# Side-chain replacements in a minibinder against a DUF1223 protein

The starting design was a 73-residue, three-helix minibinder that could not be placed reliably on its target, a DUF1223 domain-containing protein from Gammaproteobacteria. All structures here were modeled, and all binding outcomes were predicted from them rather than measured.

Target: MKNLKSLLITSLFFCSSTLMAKTIVSPAHQVNLVEVYSSQGCSSCPPAEKWLEQFKSHQQLFKKFIPINFHVDYWDHIGWKDPYAQRQFTQRQQRYSHLNYIHNIATPGFVVNGKGWNGWFRGKSLPIDNQKKVGKLSANIDDGLIKVQFAPESETAIKMQVHVAILGFDQITQVTRGENRGRDLSHDFVVLGYKREKLGREEGQLSTQMLLPTTNGHISEKQAIVVWVAEQDNPQPIQVVGDWL

Starting binder: SRAFILKILENPDDDDAFRAFEQFQKDSLREFERRLADDTGGDPELMERRRQAMYREQHRQYEEFMKLWKEKQ

A model of the two together, with the target as the first chain:
């Protein structure tokens, strides 16, 4: 009797204190999604990966802009398989090219608010100011479930999708083959897991719920979540929200 | 090729040179996709391998353009 009560109290207390619900809400102004396309097999990508490190302490992180680091798979066949690479991230970059929002498929590649950006190569500052009103996006994360609501600035019948990514930080890999052989590569904002779901209509708001993406066996002590909405079959973000997990 | 990149970089206006190079890569991708099914007999696995090779080639061209552009600065 004492052991069963003690076990139940311990279990209840532990679950309550470690699985705290979290709600994140965007402003009505568009937050800039900063997409970086990278690979551990890409010899020119380490400087872009280093450039991403600075944003971990940026005062406007999750307020005006959110970096996301997609690893592509098209270097995997030439000597080094990137453990973060997923075919769907290559397909995301391909979709931008197909829709004429970027002009090439390359790494490192940069897409800011769904448009190709060559400013990194030219030494320009990341654009973070955005006055476009698009509506508020909110996400509630509780017990491995995420509930997403989007209140668009203007009423619309356009079909939309929610995208959810779990980001890793301070990820270190010792590369033993390929173009980066002999290097220790680090990654920040790297996508560990990703899901998408249709956004349904509920009481004049667009909403859905889903299980959080798995991190696919990657271990990251520091994690963030990024949630964005886009039109169905269009990768361009309409609104983005994110925070530390 | 290198010779084509050097021709683009004869342009004294950096914005025009970047636009010309980006347009070249866009046109190259479009032409590549247009021929891809015929060039591969519609084999989905071969088409994907050809796409990945094309992306690596565009990456190498872009790196060469950037290297040569920086050398001219």
């Amino acid at each position: 009797m004492k052991n069963l009560k003690s076990l139940l109290i311990t279990s209840l207390f532990f679950c309550s204190s470690t699985l705290m619900a979290k709600t994140i809400v965007s402003p009505a102004h568009q937050v800039n999604l900063v997409e970086v396309y990278s690979s551990q097999g890409c010899s020119s990508c380490p400087p872009a990966e280093k450039w991403l490190e600075q944003f971990k302490s940026h005062q406007q992180l999750f307020k005006k802009f959110i970096p996301i680091n997609f690893h592509v798979d098209y270097w995997d066949h030439i000597g080094w398989k990137d453990p973060y690479a997923q075919r769907q991230f290559t397909q995301r970059q391909q979709r931008y090219s197909h829709l004429n929002y970027i002009h090439n498929i390359a790494t490192p590649g940069f897409v800011v608010n769904g448009k190709g950006w060559n400013g990194w190569f030219r030494g320009k500052s990341l654009p973070i100011d955005n006055q476009k009103k698009v509506g508020k996006l909110s996400a509630n994360i509780d017990d491995g479930l995420i509930k997403v609501q989007f209140a668009p600035e203007s009423e619309t019948a356009i079909k939309m999708q929610v995208h959810v990514a779990i980001l890793g930080f301070d990820q270190i890999t010792q590369v033993t083959r390929g173009e980066n052989r002999g290097r220790d590569l680090s990654h920040d904002f790297v996508v560990l897991g990703y899901k998408r779901e249709k956004l349904g209509r509920e009481e004049g708001q667009l909403s859905t719920q889903m299980l959080l993406p798995t991190t696919n066996g990657h271990i990251s002590e520091k994690q963030a979540i990024v949630v964005w909405v886009a039109e169905q079959d269009n990768p361009q973000p309409i609104q983005v929200v994110g925070d530390w997990l | 090729s290198r010779a084509f990149i050097l021709k683009i970089l004869e342009n004294p206006d950096d914005d025009d040179a970047f636009r010309a190079f980006e347009q070249f890569q866009k046109d190259s991708l479009r032409e590549f996709e247009r021929r891809l099914a015929d060039d591969t007999g519609g084999d989905p696995e071969l088409m994907e391998r050809r796409r990945q090779a094309m992306y690596r080639e565009q990456h190498r061209q872009y790196e060469e353009f950037m290297k040569l552009w920086k050398e001219k600065q």

Each design was made from, and compared with, the best one so far, called the baseline. Replacements always refer to the binder.

## 1. F18D and Q52L

With F18D and Q52L in the binder, predicted affinity fell. A ring in helix 2 became an acid, and an amide in helix 3 became hydrophobic. Neither design settled into a dependable pose, so contacts could not explain the difference. The start remained the baseline.

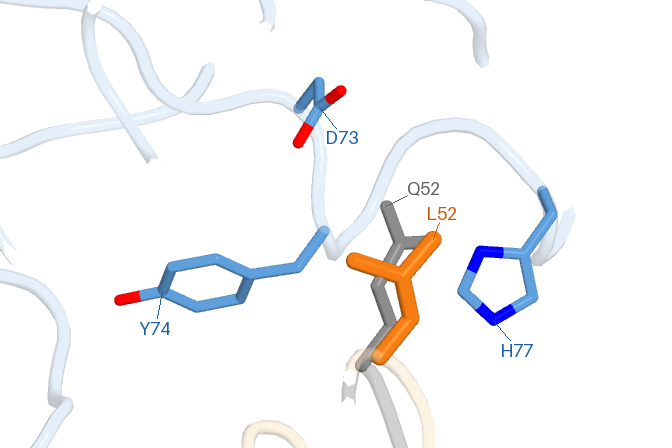
Q52L is shown near target D73, Y74 and H77, with the old side chain gray, the new one orange and target residues blue. These views use one predicted model apiece and draw its polar contacts as dashes; the text counts only contacts that most of the models share.

## 2. Q52H

Q52H was favorable for predicted binding and became the baseline. The binder now took a defined position, with H52 against target loop residues D73 and Y74. A compact polar ring plausibly suited this pairing of an acid and an aromatic.

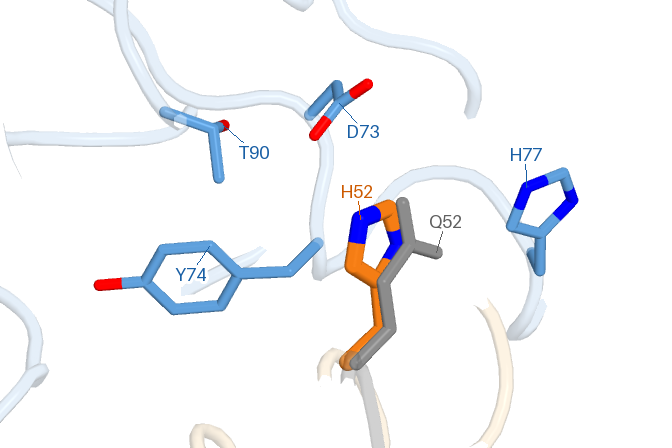
Q52H is shown with target D73, Y74, H77 and T90.

## 3. H52W

The H52W variant was predicted to bind far more weakly than the baseline. Histidine had rested against target D73 and Y74, whereas tryptophan left the pose uncertain. Its larger double ring may not have fitted there.

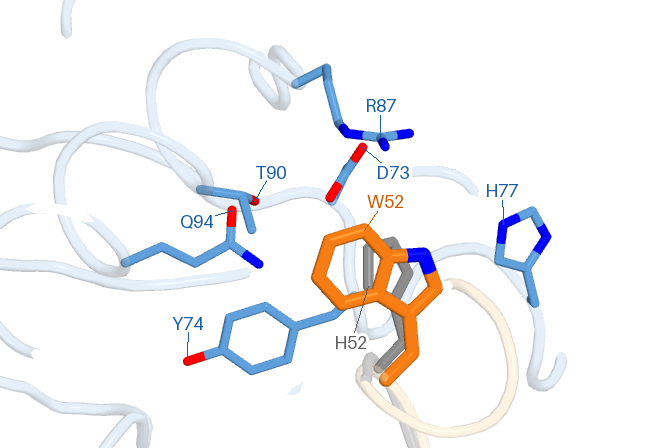
H52W is shown among target D73, Y74, H77, R87, T90 and Q94.

## 4. F18V and Y62F

Modeling placed F18V with Y62F below the baseline. F18 had lain against target R122, and Y62, in helix 3, against target F121; the variant had no reliable placement. Either shrinking residue 18 or removing the hydroxyl at 62 could have been responsible.

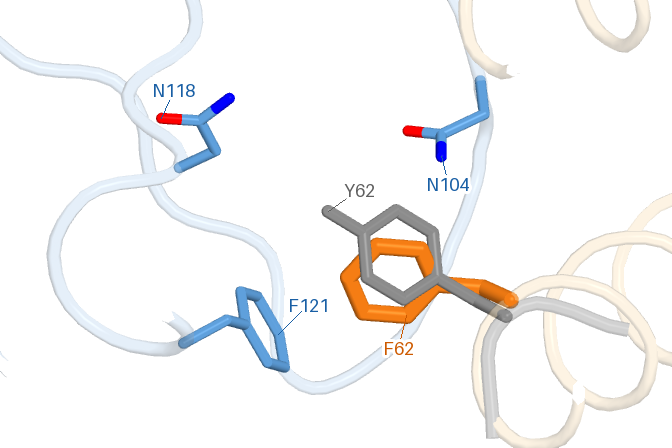
Y62F is shown with target N104, N118 and F121.

## 5. F18V and Y62Q

With F18V and Y62Q, predicted engagement of the target waned. Both rings that had met target F121 and R122 were gone, and the pose was again unresolved. The shared F18V was a plausible cause of both declines, but was not tested alone.

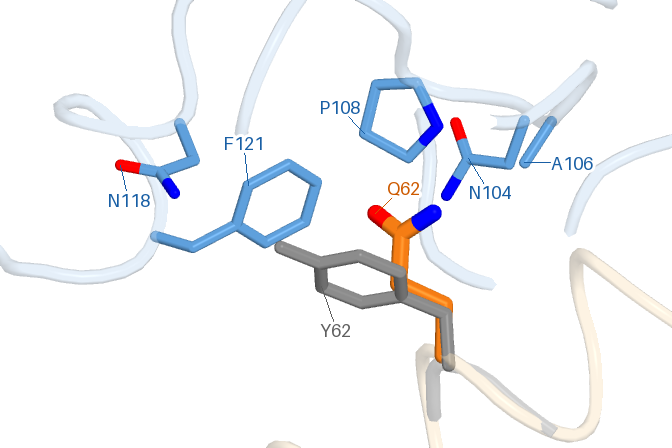
Y62Q is overlaid on the earlier design's pose, near target N104, A106, P108, N118 and F121.

## 6. R56A

When R56A entered the binder, predicted affinity dropped sharply. From helix 3, R56 had hydrogen-bonded to the backbone of target Y74 and leaned on target W75 and I78. Alanine offered neither the reach nor the donor groups, which probably explained the loss of a defined pose.

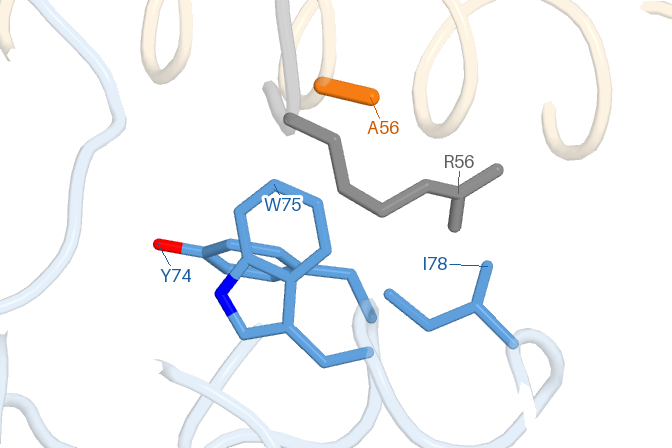
R56A is shown beside target Y74, W75 and I78.

## 7. Q58T and Y62M

Together, Q58T and Y62M favored predicted binding, and both were carried forward. In helix 3, Q58 had touched target N104 and hydrogen-bonded to the backbone of target I105. T58 kept the first contact and traded the bond for packing against target A106. M62 met target F121 as tyrosine had, while binder E63 gained a hydrogen bond to target S43. Flexible methionine may have let the helix settle better, although this pair did not separate the two effects.

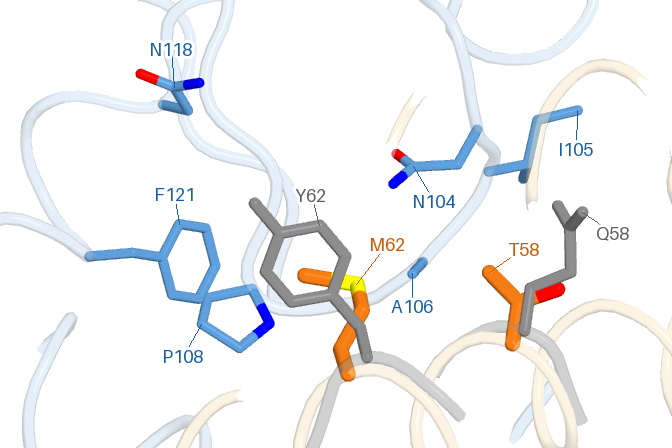
Q58T and Y62M are shown with target N104, I105, A106, P108, N118 and F121.

## 8. F4V and R60Y

The variant carrying F4V and R60Y had stronger computed binding than the baseline, and replaced it. Residue 4, in helix 1, made no consistent target contact in either form. Nor had R60 in helix 3, but Y60 packed against target W75 and E179 and hydrogen-bonded to the latter. Tyrosine's ring and hydroxyl offered a plausible explanation, though a contribution from F4V could not be excluded.

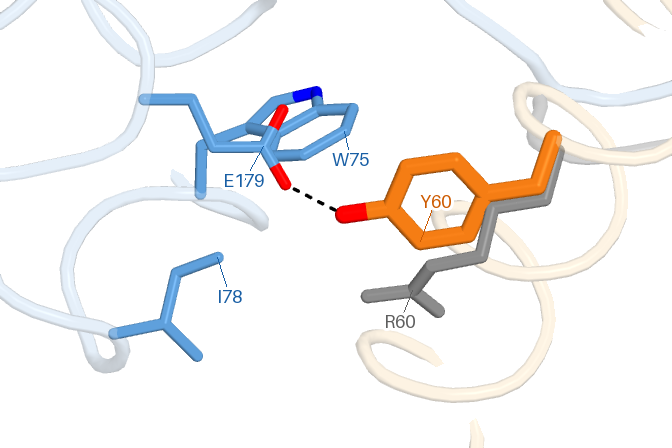
R60Y is shown with target W75, I78 and E179.

## 9. Y55H and H59L

Y55H with H59L ranked far below the baseline in the predictions. Both sat in helix 3. Y55 had nestled among target Y74, Q94 and I105, hydrogen-bonding to Q94. H59 had contacted target S44 and W75 and bonded to the backbone of target T107. The variant lacked a trustworthy pose, perhaps because histidine was too short at 55, because leucine's side chain could not hydrogen-bond at 59, or both.

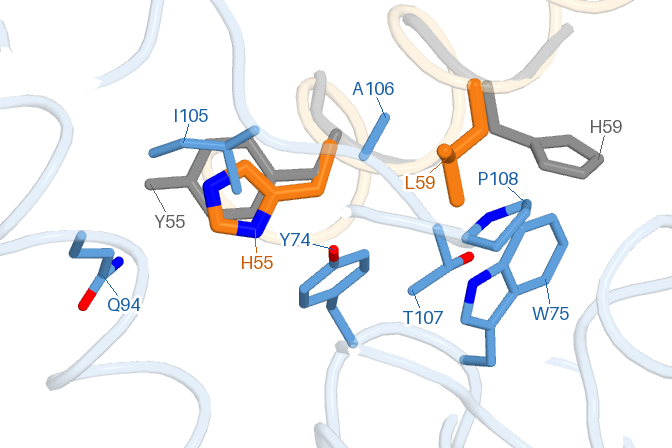
Y55H and H59L are overlaid on the earlier design's pose, near target Y74, W75, Q94, I105 and T107.

## 10. R19E and M62Q

With R19E and M62Q, modeled engagement persisted about unchanged, and the baseline stood. Residue 19, in helix 2, had no lasting target contact with either charge. Q62 still lay against target F121, and binder E22 gained a hydrogen bond to target H103. This apparent tolerance of glutamine added to the suspicion about F18V in design 5, although the backgrounds differed.

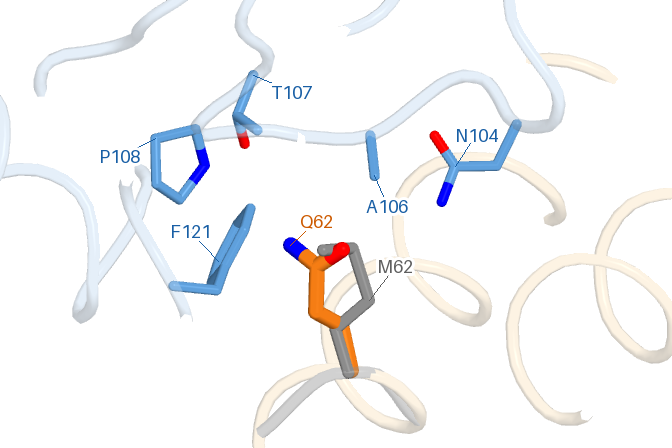
M62Q is shown with target N104, A106, T107, P108 and F121.

## 11. H59Q and M66F

When H59Q and M66F were introduced, predicted affinity held; neither was kept. Q59 preserved the packing against target W75 and the bond to the backbone of target T107, and hydrogen-bonded to target S44. An amide thus seemed able to stand in for histidine. Farther along helix 3, F66 met target F121 as methionine had.

Elsewhere, binder H52 shifted from target D73 to H77, and binder W69 reached target R122. Binder Y55 lost its packing against target Q94, and binder R56 its bond to the backbone of target Y74. These gains and losses may have offset one another.

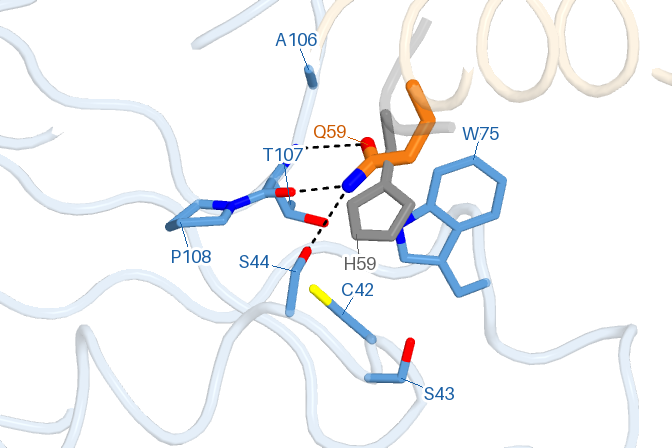
H59Q is shown with target C42, S43, S44, W75 and T107.

## 12. T58Q

T58Q was roughly neutral for predicted binding, so threonine stayed. Glutamine kept the contact with target N104 and exchanged packing against target A106 for its former bond to the backbone of target I105. Binder L29 also reached target N104. The tie suggested that Y62M had mattered more in design 7.

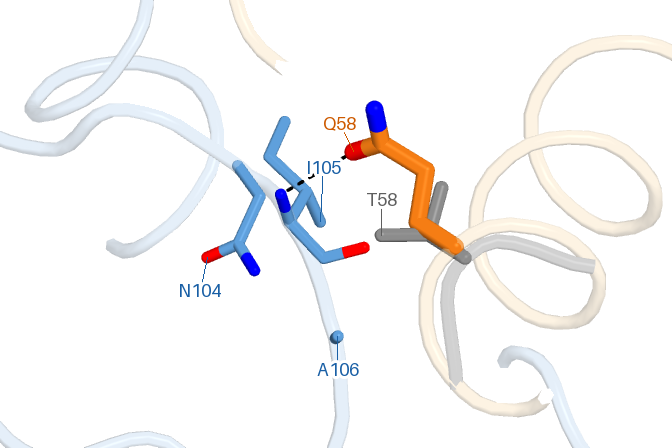
T58Q is shown beside target N104, I105 and A106.

## 13. E48D

The E48D variant was predicted to bind more weakly than the baseline. E48, in helix 3, had only grazed target R87, whereas D48 formed a salt bridge with it. However, binder T58 lost its packing against target N104 and A106, and binder L29 moved from target I105 to N104. New hydrogen bonds joined binder R30 to target N100 and binder T58 to the backbone of target I105. The shorter acid may have gained its bridge at the expense of fit elsewhere.

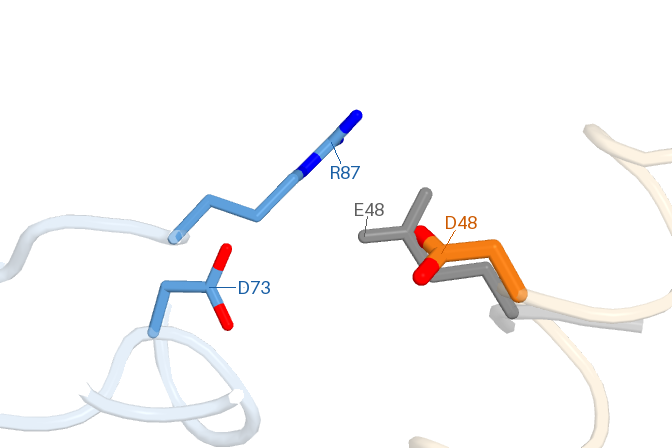
E48D is shown with target D73 and R87.

## 14. E48I and R56Y

Modeling put E48I with R56Y far below the baseline. E48 had been marginally in contact, whereas R56 had lain along target Y74, W75 and I78 and bonded to the Y74 backbone. No clear pose remained. The resemblance to R56A suggested a need for arginine, although E48I may have contributed.

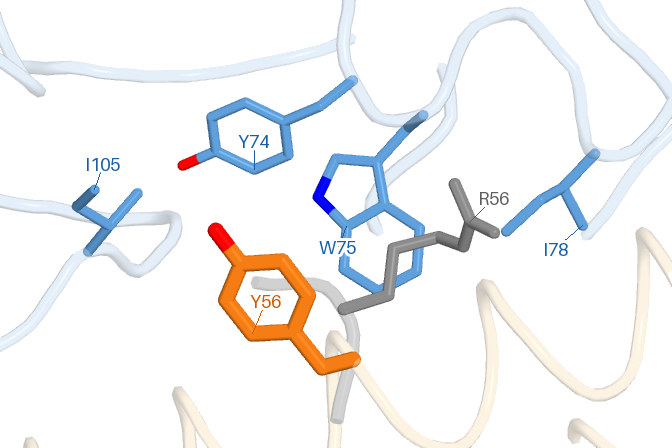
R56Y is shown with target Y74, W75, I78 and I105.

## 15. A17I

With A17I, predicted engagement of the target intensified, and the replacement was kept. Neither side chain at this helix 2 position touched the target consistently, so direct contacts did not explain the gain. Isoleucine may have improved packing within the binder.

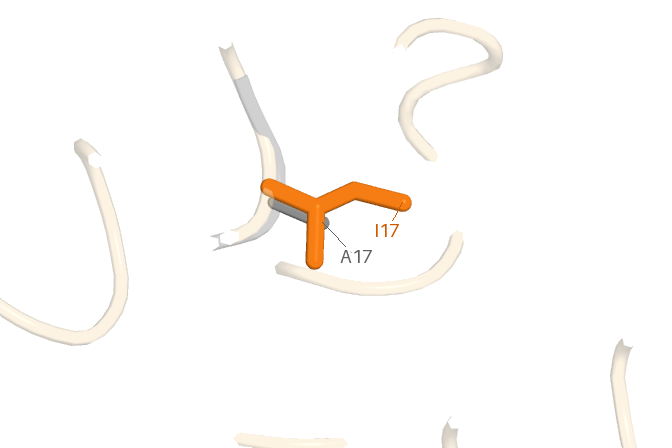
A17I is shown, with no target residue close enough to be drawn.

## What the predictions favored

Design 15 was the best overall, with predicted binding far better than the start's. It carried F4V, A17I, Q52H, Q58T, R60Y and Y62M.

Final binder: SRAVILKILENPDDDDIFRAFEQFQKDSLREFERRLADDTGGDPELMERRRHAMYRETHYQMEEFMKLWKEKQ

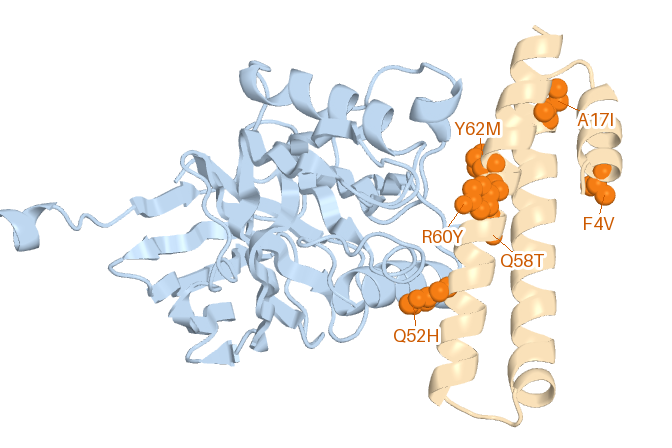
The final complex is shown with the target pale blue, the binder pale orange and side chains that differ from the start as orange spheres.

Helix 3 carried most of the interface. Helix 2 supported it, with D15 forming a salt bridge to target R122, F18 resting on that same residue, and E22, Q25, K26 and L29 lining the target loop from H103 to I105.

Along helix 3, the predictions favored side chains combining packing surface with polar groups: a compact histidine at 52, tyrosines at 55 and 60, arginine at 56, and a hydrogen-bonding histidine or glutamine at 59. Position 58 accepted threonine or glutamine. Against target F121, flexible methionine or glutamine served at 62, and methionine or phenylalanine at 66. Away from the interface, isoleucine was preferred to alanine at 17.

The predictions disfavored tryptophan at 52, alanine at 56 and, despite its salt bridge, aspartate at 48. Paired replacements argued less directly against removing the ring at 18, placing tyrosine at 56, or combining a shorter residue at 55 with a nonpolar one at 59.